Interviewer: The target is the Antitoxin SocA-like Panacea domain-containing protein from bacteria.

Target sequence: MNTAFQVADYFLHKASQEEDGSELISNLKLQKLIYYAQGFHLAMYGKPLFAEVIEAWTHGPVCPVLYHAKKQHKNEAVAPNPDFDASVFNKEQQDLLNEIYEVYGQFSAWKLRNLTHTESPWLDNIDSESNKVISHDDLKDYFKNQLN

Starting antibody Fv, with heavy (HC) and light (LC) chains each numbered sequentially: VH: DVQLQESGPSLVKPSQTLSLTCSVTGDFSTYSDYSWIRKFPGNRLEYMGYVEYDGDAYYNPSLKSRISITRDTSKNQYYLDLNSVTTEDTATYYCANNLFKYWGQGTLVTVSA VL: DIVLTQSPATLSVTPGNSVSLSCRASQSIDKLLHWYQQKSHESPRLLIKYSTRLASGIPSRFSGSGSGTDFTLSINSVETEDFGMYFCQQQFSLPYTFGGGTKLEIK

Predicted structure:
């Protein structure tokens, strides 16, 4: 099982490989990409890609441990990890992460925020006063319906 | 469980700075944002801006450089400063949480010589 | 800014009858549209969030519908405590904006 940091490093590496990428990845956008990666991984393979929790925050799903590690990059670009190693992911996981990046990576952080605000994992957990954790079951149930 | 209360002057002279405080009790979330909204005579509502839990703020462009929204995490208080007020800034001012579920009672501020 | 146009400006109704209030956005806002009630000398009260979701503690006679640009708040069998102002608000883009309001009054 991987970590949310390894998944984030994968997306940051993908962005750095774009020829003169017109759009850099902010902390907010990074949170959304890893959320989609976890959700689809749970739906496709029945188990989490990473163990760190995802919570429902004002501007969408967030992995707090990753967010705080990257918080100086709020709307600014997050630097790629120079020690990035793609081999921590198997072929199926790399294919999934590439698909997530291609489909969702094209959107701005604010567009991704708006998408998540119409999806049940966030909607069903945002009003909780004691526990904003988005469960693996919530993610799996929603994202199974998104597979085609 | 969350309660918000606005406080500050009810009368401010033109060209002065309007300063209001939002006091929050019962909020156990670490990552809450708070907003300021005002209601003009005639029932027009205007969103003024918000401050994030880490202190970053958004301001409505209509208020440009006149507005500042800040927070004191140790007191769980949120502040609105509006500079160079005119009679057109006469309104009822509200603070609200990030979901607009909890609102303060509102405070009427009159700008008059 | 996204303009929200509410209609009618005033709606007169006899208690027990049902009504619908309209909010139209100047561009698509998906379902990021919220409804509030405000009575005289009170703060706004959240009724409906994300176009269709009933807020906690709100009676089931309130419901919402719509997506994109056209949204409706429905009150089934209006009660006397329902009279007051109703506002829509979008949270699709900053600055967030409010509609001009509909006054619901006794006929």
């Amino acid at each position: 099982m991987n970590t949310a940091f390894q998944v984030a490093d994968y997306f940051l590496h993908k962005a750095s490989q774009e020829e003169d990428g017109s759009e850099l990845i902010s902390n907010l956008k990074l949170q959304k990409l890893i959320y989609y990666a976890q959700g689809f991984h749970l739906a496709m393979y029945g188990k989490p890609l990473f163990a760190e929790v995802i919570e429902a925050w004002t501007h969408g799903p967030v992995c707090p441990v990753l967010y705080h590690a990257k918080k100086q990059h709020k709307n600014e670009a997050v630097a790629p990890n120079p020690d990035f190693d793609a081999s921590v992911f198997n072929k199926e996981q790399q294919d999934l992460l590439n698909e997530i990046y291609e489909v969702y990576g094209q959107f701005s952080a604010w567009k991704l925020r708006n998408l998540t605000h119409t999806e049940s994992p966030w909607l069903d957990n945002i009003d909780s006063e004691s526990n904003k954790v988005i469960s693996h079951d919530d993610l799996k149930d929603y994202f199974k319906n998104q597979l085609n | 469980d969350v309660q918000l209360q606005e406080s500050g002057p009810s009368l401010v002279k033109p060209s002065q700075t309007l300063s209001l405080t939002c006091s929050v009790t019962g909020d156990f979330s670490t990552y809450s944002d708070y907003s300021w909204i005002r209601k003009f005579p005639g029932n027009r509502l205007e969103y003024m801006g918000y401050v994030e839990y880490d202190g970053d703020a958004y301001y409505n462009p209509s208020l440009k450089s006149r507005i500042s929204i800040t927070r004191d995490t140790s007191k769980n208080q949120y502040y609105l400063d509006l500079n160079s007020v005119t009679t057109e800034d006469t309104a009822t001012y509200y603070c609200a949480n990030n979901l607009f579920k909890y609102w303060g009672q509102g405070t009427l501020v009159t700008v008059s010589a | 800014d996204i303009v929200l146009t509410q209609s009618p400006a005033t709606l007169s109704v006899t208690p027990g009858n049902s009504v619908s209030l309209s909010c139209r956005a100047s561009q698509s806002i998906d379902k990021l549209l919220h409804w509030y009630q405000q009575k005289s000398h009170e703060s706004p009260r959240l009724l409906i969030k994300y176009s269709t979701r009933l807020a906690s503690g709100i009676p089931s006679r309130f419901s919402g519908s719509g997506s994109g640009t056209d949204f409706t708040l429905s009150i089934n069998s209006v009660e006397t405590e329902d009279f007051g102002m109703y506002f829509c608000q979008q949270q699709f883009s900053l600055p967030y904006t409010f509609g001009g309001g509909t006054k619901l009054e006794i006929k």

Designer: All structures and binding changes here are computed predictions, not laboratory measurements.

Interviewer: Does arginine in place of LC Leu32 leave the predicted affinity intact?

Designer: No, predicted affinity drops sharply. The leucine rests against the target's Asn114 and His117, on a helix, whereas the mutant cannot be placed reliably on the target. A long, charged side chain may fit poorly there. Leucine stays.

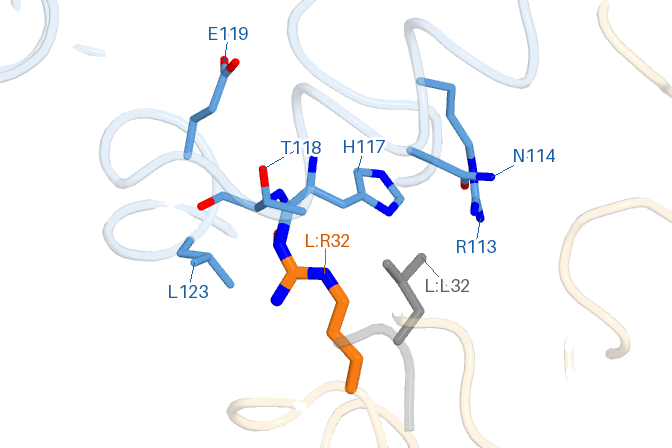
Arginine in place of LC Leu32 near target Asn114 and His117, with the old side chain gray, the new one orange and target residues blue. The close-ups each come from a single predicted structure, whose polar contacts are dashed; the description keeps to bonds found in a majority of the models.

Interviewer: Would leucine in place of HC Tyr102, lysine in place of LC Leu32 and leucine in place of LC Tyr50 make binding worse or better?

Designer: Far worse, by prediction, so none is kept. In the parent sequence, HC Tyr102 hydrogen-bonds to target Glu129, LC Leu32 meets Asn114 and His117, and LC Tyr50 lies against Trp122 and Leu123. The mutant has no dependable bound arrangement. Positive charge at LC position 32 is again suspect, but losing either tyrosine could also matter.

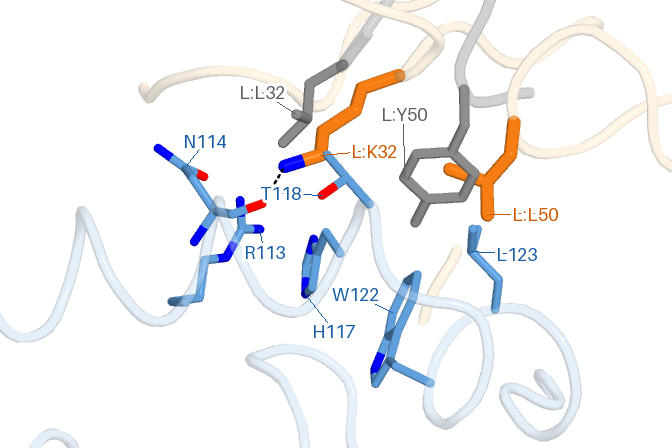
Lysine in place of LC Leu32 and leucine in place of LC Tyr50, near target Asn114, His117, Trp122 and Leu123.

Interviewer: Is a mutant with histidine in place of HC Asp33, threonine in place of HC Tyr50 and tryptophan in place of LC Leu94 a stronger or weaker candidate?

Designer: Much weaker, the prediction suggests, and it is set aside. HC Asp33 grazes target Thr58 and His59, HC Tyr50 grazes His59, and LC Leu94 sits against Trp110. The larger histidine or tryptophan might crowd the interface, but the mutant's placement is too uncertain to tell.

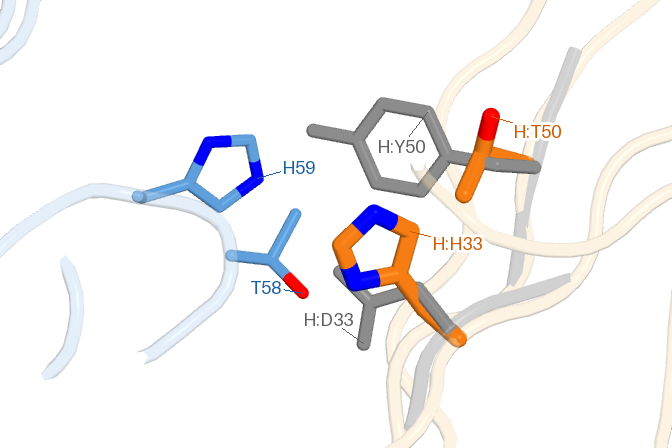
Histidine in place of HC Asp33 and threonine in place of HC Tyr50, overlaid on the parent's pose near target Thr58 and His59.

Interviewer: Consider glycine in place of HC Asn98. Does it raise, lower or preserve binding?

Designer: It raises predicted binding, and this becomes the parent sequence. The asparagine, in CDR-H3, presses against target Thr58 and hydrogen-bonds to it. Glycine hardly reaches Thr58, but neighbouring HC Leu99 now settles against it. Removing the side chain may let the loop fit better, even though HC Glu52 loses its salt bridge to target Lys74 and HC Asp56 loses its packing there.

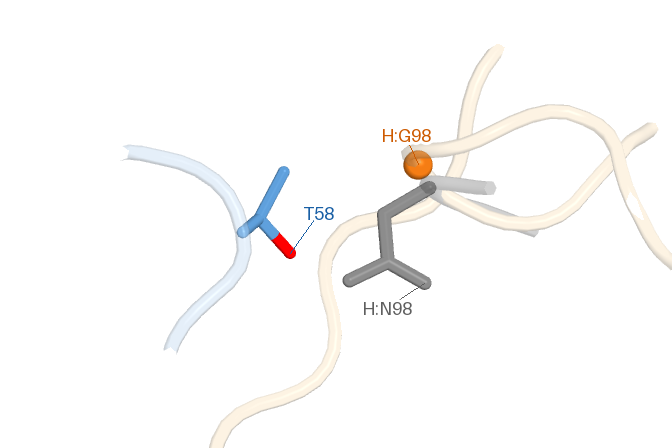
Glycine in place of HC Asn98, beside target Thr58.

Interviewer: How would you tag serine in place of HC Leu99: better, worse or tie?

Designer: Worse, as modelled. Leucine nestles against target Thr58, Trp122 and Ile126, while serine only brushes Asp127. A small polar group probably leaves that largely hydrophobic patch uncovered. HC Asp54 gains contact with target Lys71, apparently too little to compensate, so leucine stays.

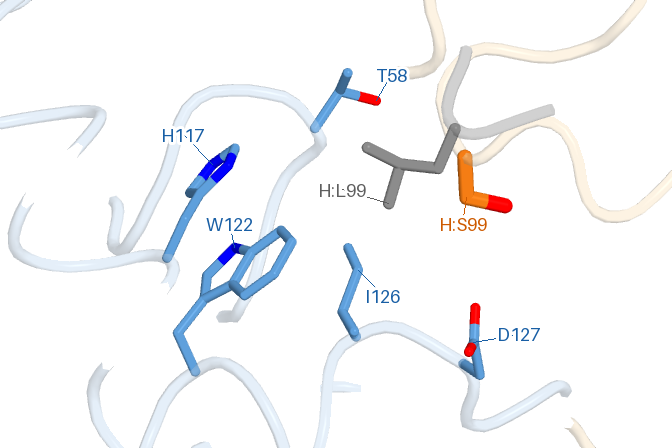
Serine in place of HC Leu99, near target Thr58, Trp122, Ile126 and Asp127.

Interviewer: Does affinity stay intact with glutamate in place of HC Asp54, histidine in place of LC Leu32 and leucine in place of LC Arg53?

Designer: Predicted affinity actually increases, and all three enter the parent sequence. Where aspartate skims target Tyr67, the longer glutamate lies against it and hydrogen-bonds to His68, although HC Tyr53 loses its Tyr67 contact. LC His32 keeps the packing against target Asn114 and adds a hydrogen bond to its backbone. LC Leu53 still meets target Leu123 but gives up arginine's salt bridge to Asp124. The new hydrogen bonds may help, but no swap can be credited alone.

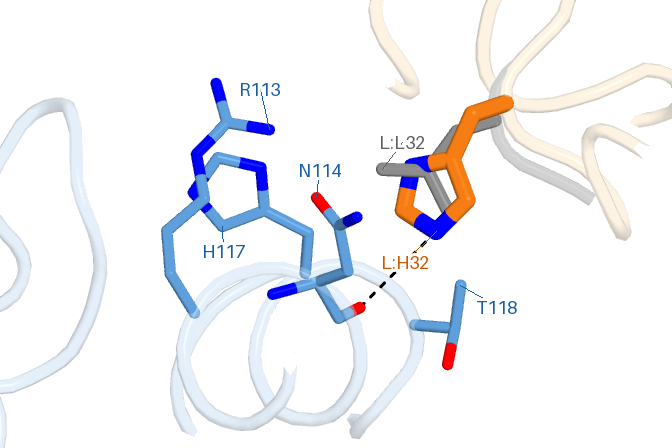
Histidine in place of LC Leu32, near target Arg113, Asn114, His117 and Thr118.

Interviewer: Hypothetically, would aspartate in place of LC Phe92 make binding worse or better?

Designer: Neither, by prediction, so phenylalanine remains. Both residues hydrogen-bond through their backbone to target Trp110 and Asn114, which probably explains the tolerance. Aspartate's added bond to Asn114 brings no evident benefit.

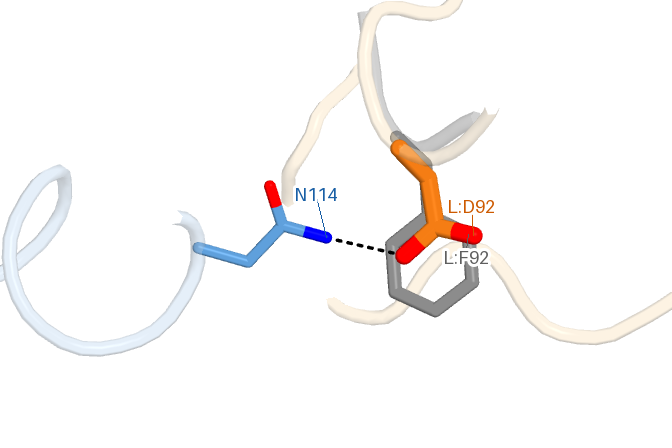
Aspartate in place of LC Phe92, beside target Asn114.

Interviewer: Would arginine in place of HC Tyr50, proline in place of HC Gly98 and asparagine in place of LC Phe92 give a stronger or weaker candidate?

Designer: A far weaker one is predicted, and the parent sequence stands. Beforehand, HC Tyr50 and Gly98 only skim target His59 and Thr58 respectively, while LC Phe92 bonds through its backbone. Afterwards there is no trustworthy complex to inspect. Proline might distort CDR-H3, or arginine might be hard to accommodate, but both are guesses.

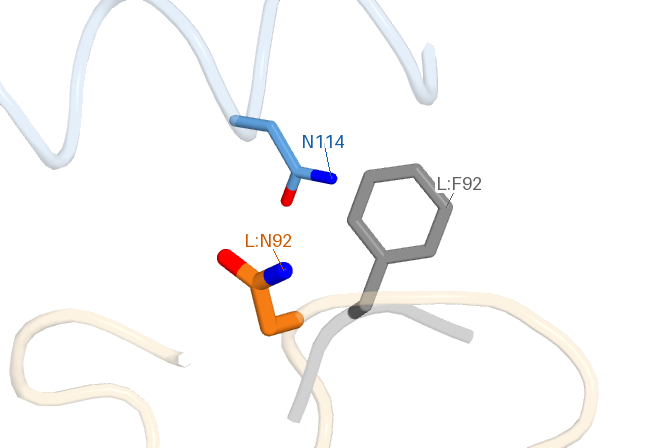
Asparagine in place of LC Phe92, beside target Asn114.

Interviewer: Take tyrosine in place of LC Phe92. Does it raise, lower or preserve binding?

Designer: It preserves predicted binding. The backbone bonds to target Trp110 and Asn114 persist, and the extra hydroxyl finds no new target partner. The swap is not carried forward.

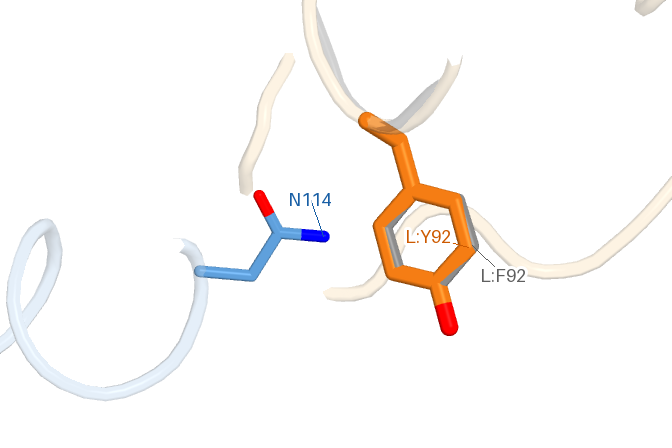
Tyrosine in place of LC Phe92, beside target Asn114.

Interviewer: Better, worse or tie for threonine in place of HC Ser32, aspartate in place of HC Gly98 and tyrosine in place of LC Phe92?

Designer: Worse in the prediction, so they are dropped. Threonine, like serine, just grazes target Thr58, and tyrosine keeps the backbone bonds. Aspartate contacts and hydrogen-bonds to Thr58, much as the original asparagine does. Meanwhile HC Leu99 loses Thr58 and LC Lys49 loses its salt bridge to target Asp127, though HC Ser29 and Tyr31 gain contacts around target Ser128, Ser130 and Asn131. Since the tyrosine swap is neutral alone, suspicion falls on the HC swaps, perhaps through aspartate displacing the leucine.

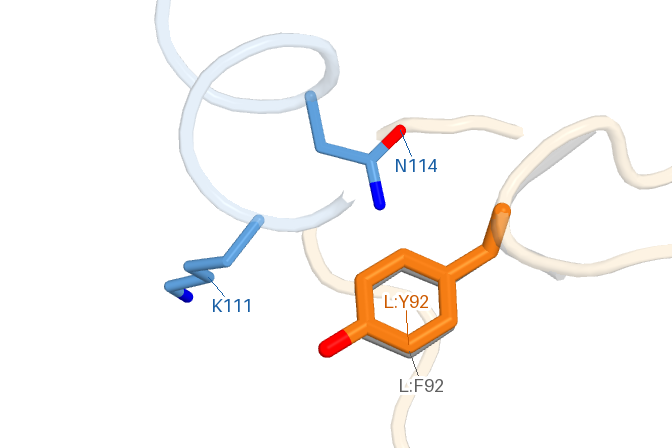
Tyrosine in place of LC Phe92, near target Lys111 and Asn114.

Interviewer: Do phenylalanine in place of HC Ser29, asparagine in place of LC Gln91 and glutamine in place of LC Leu94 leave affinity intact?

Designer: Yes, computed affinity is about the same. Phenylalanine leans on target Lys132, which serine scarcely reaches. Asparagine retains the backbone hydrogen bond to target Arg113, and glutamine lies against Trp110 as leucine does. The parent sequence is unchanged.

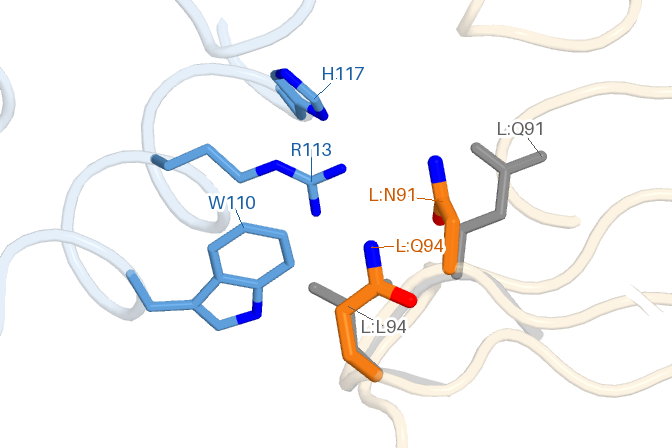
Asparagine in place of LC Gln91 and glutamine in place of LC Leu94, near target Trp110, Arg113 and His117.

Interviewer: Would aspartate in place of HC Glu52, phenylalanine in place of HC Tyr53 and leucine in place of LC Lys31 make binding worse or better?

Designer: Better, as predicted, and this becomes the parent sequence. Neither the tyrosine nor the lysine has a lasting target contact, whereas phenylalanine fits against target Trp57 and Tyr67, and leucine against Thr118. Aspartate loses glutamate's faint touch on Tyr67. Elsewhere, HC Glu54 gains a hydrogen bond to Tyr67, HC Asp1 no longer sits near the like-charged target Glu129, and HC Asp33 loses packing against Thr58. Added hydrophobic contact plausibly helps, though the swaps' contributions cannot be separated.

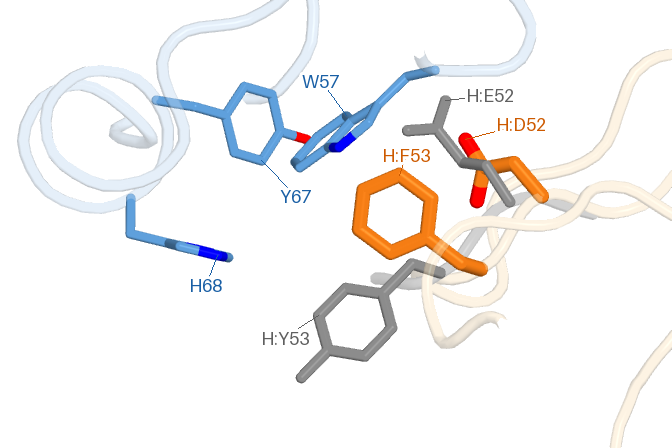
Phenylalanine in place of HC Tyr53 and aspartate in place of HC Glu52, near target Trp57, Tyr67 and His68.

Interviewer: Is the mutant with valine in place of HC Asp56 a stronger or weaker candidate?

Designer: Neither; its predicted binding seems equivalent. Aspartate rests against target Lys74, while valine makes no consistent contact, suggesting that this interaction contributes little. Aspartate is retained.

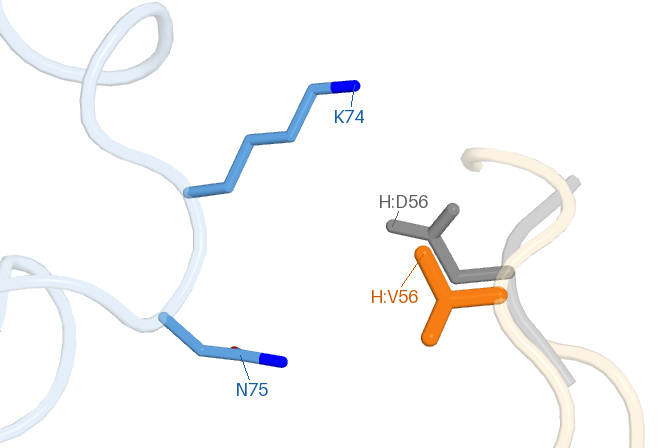
Valine in place of HC Asp56, near target Lys74 and Asn75.

Interviewer: Consider aspartate in place of HC Tyr31. Is binding raised, lowered or preserved?

Designer: Preserved, as modelled. Both residues contact target Trp57. Aspartate trades tyrosine's hydrogen bond to target His68 for backbone and side-chain bonds with Thr58, while HC Glu54 loses a salt bridge to target Lys71. Gains and losses may cancel, and tyrosine stays.

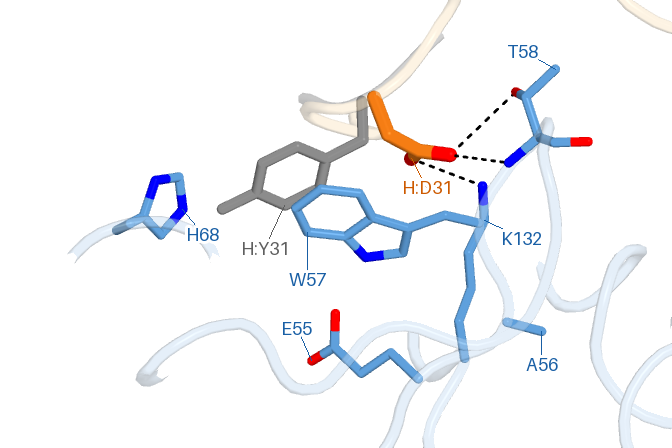
Aspartate in place of HC Tyr31, near target Trp57, Thr58 and His68.

Interviewer: Which tag fits valine in place of HC Phe53, glutamate in place of HC Gly98 and tryptophan in place of LC Ser93: better, worse or tie?

Designer: Worse, by a large predicted margin, so none is adopted. Valine loses phenylalanine's hold on target Trp57 and Tyr67, and HC Asp1 again approaches target Glu129. Glutamate does contact target Thr58 and form a salt bridge with Lys132, and tryptophan lies against Trp110, which serine only brushes. Lost aromatic packing or crowding at HC position 98 could outweigh those gains.

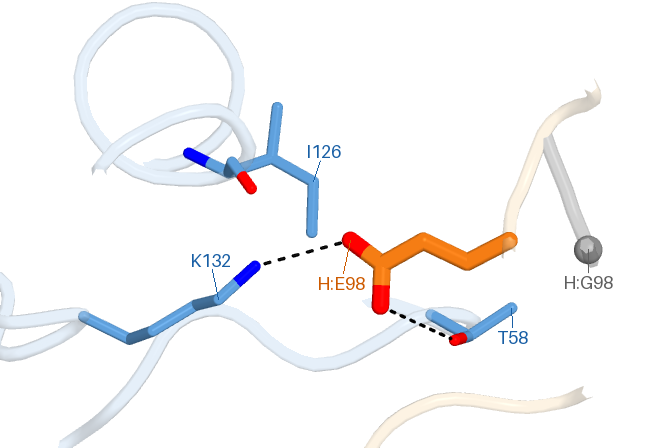
Glutamate in place of HC Gly98, near target Thr58, Ile126 and Lys132.

Interviewer: Which design comes out best overall?

Designer: The one carrying HC Asp52, Phe53, Glu54 and Gly98 with LC Leu31, His32 and Leu53. Its predicted binding is far better than the starting design's, and its interface is modelled with confidence.

Final sequence: VH: DVQLQESGPSLVKPSQTLSLTCSVTGDFSTYSDYSWIRKFPGNRLEYMGYVDFEGDAYYNPSLKSRISITRDTSKNQYYLDLNSVTTEDTATYYCANGLFKYWGQGTLVTVSA VL: DIVLTQSPATLSVTPGNSVSLSCRASQSIDLHLHWYQQKSHESPRLLIKYSTLLASGIPSRFSGSGSGTDFTLSINSVETEDFGMYFCQQQFSLPYTFGGGTKLEIK

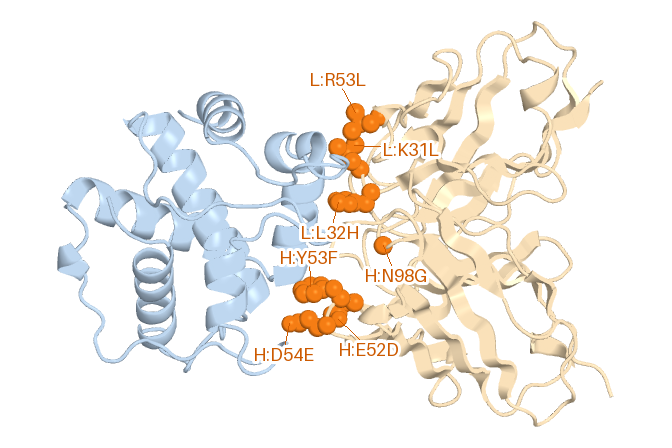
The whole final complex, with the target pale blue, the binder pale orange and side chains that differ from the start as orange spheres.

Interviewer: What does this target want from a binder?

Designer: The predictions favor hydrophobic cover, most clearly HC Leu99 against target Thr58, Trp122 and Ile126, with glycine beside it at HC position 98. Grouped swaps support an aromatic HC Phe53 against target Trp57 and Tyr67, HC Glu54 reaching Tyr67 and Lys71, LC Leu31 on Thr118, and LC His32 bonding to Asn114. The modelled interface also uses LC Tyr50 against target His117, Trp122 and Leu123, LC Tyr96 against Trp110 and Arg113, and LC Lys49 and HC Lys101 pairing with Asp127, though none is tested alone.

LC position 92 bonds through its backbone and tolerates aspartate or tyrosine, and HC positions 31 and 56 also have some latitude. The predictions favor avoiding a small polar residue at HC position 99, a long positive side chain at LC position 32 and, less certainly, anything larger than glycine at HC position 98, even when it adds contacts of its own.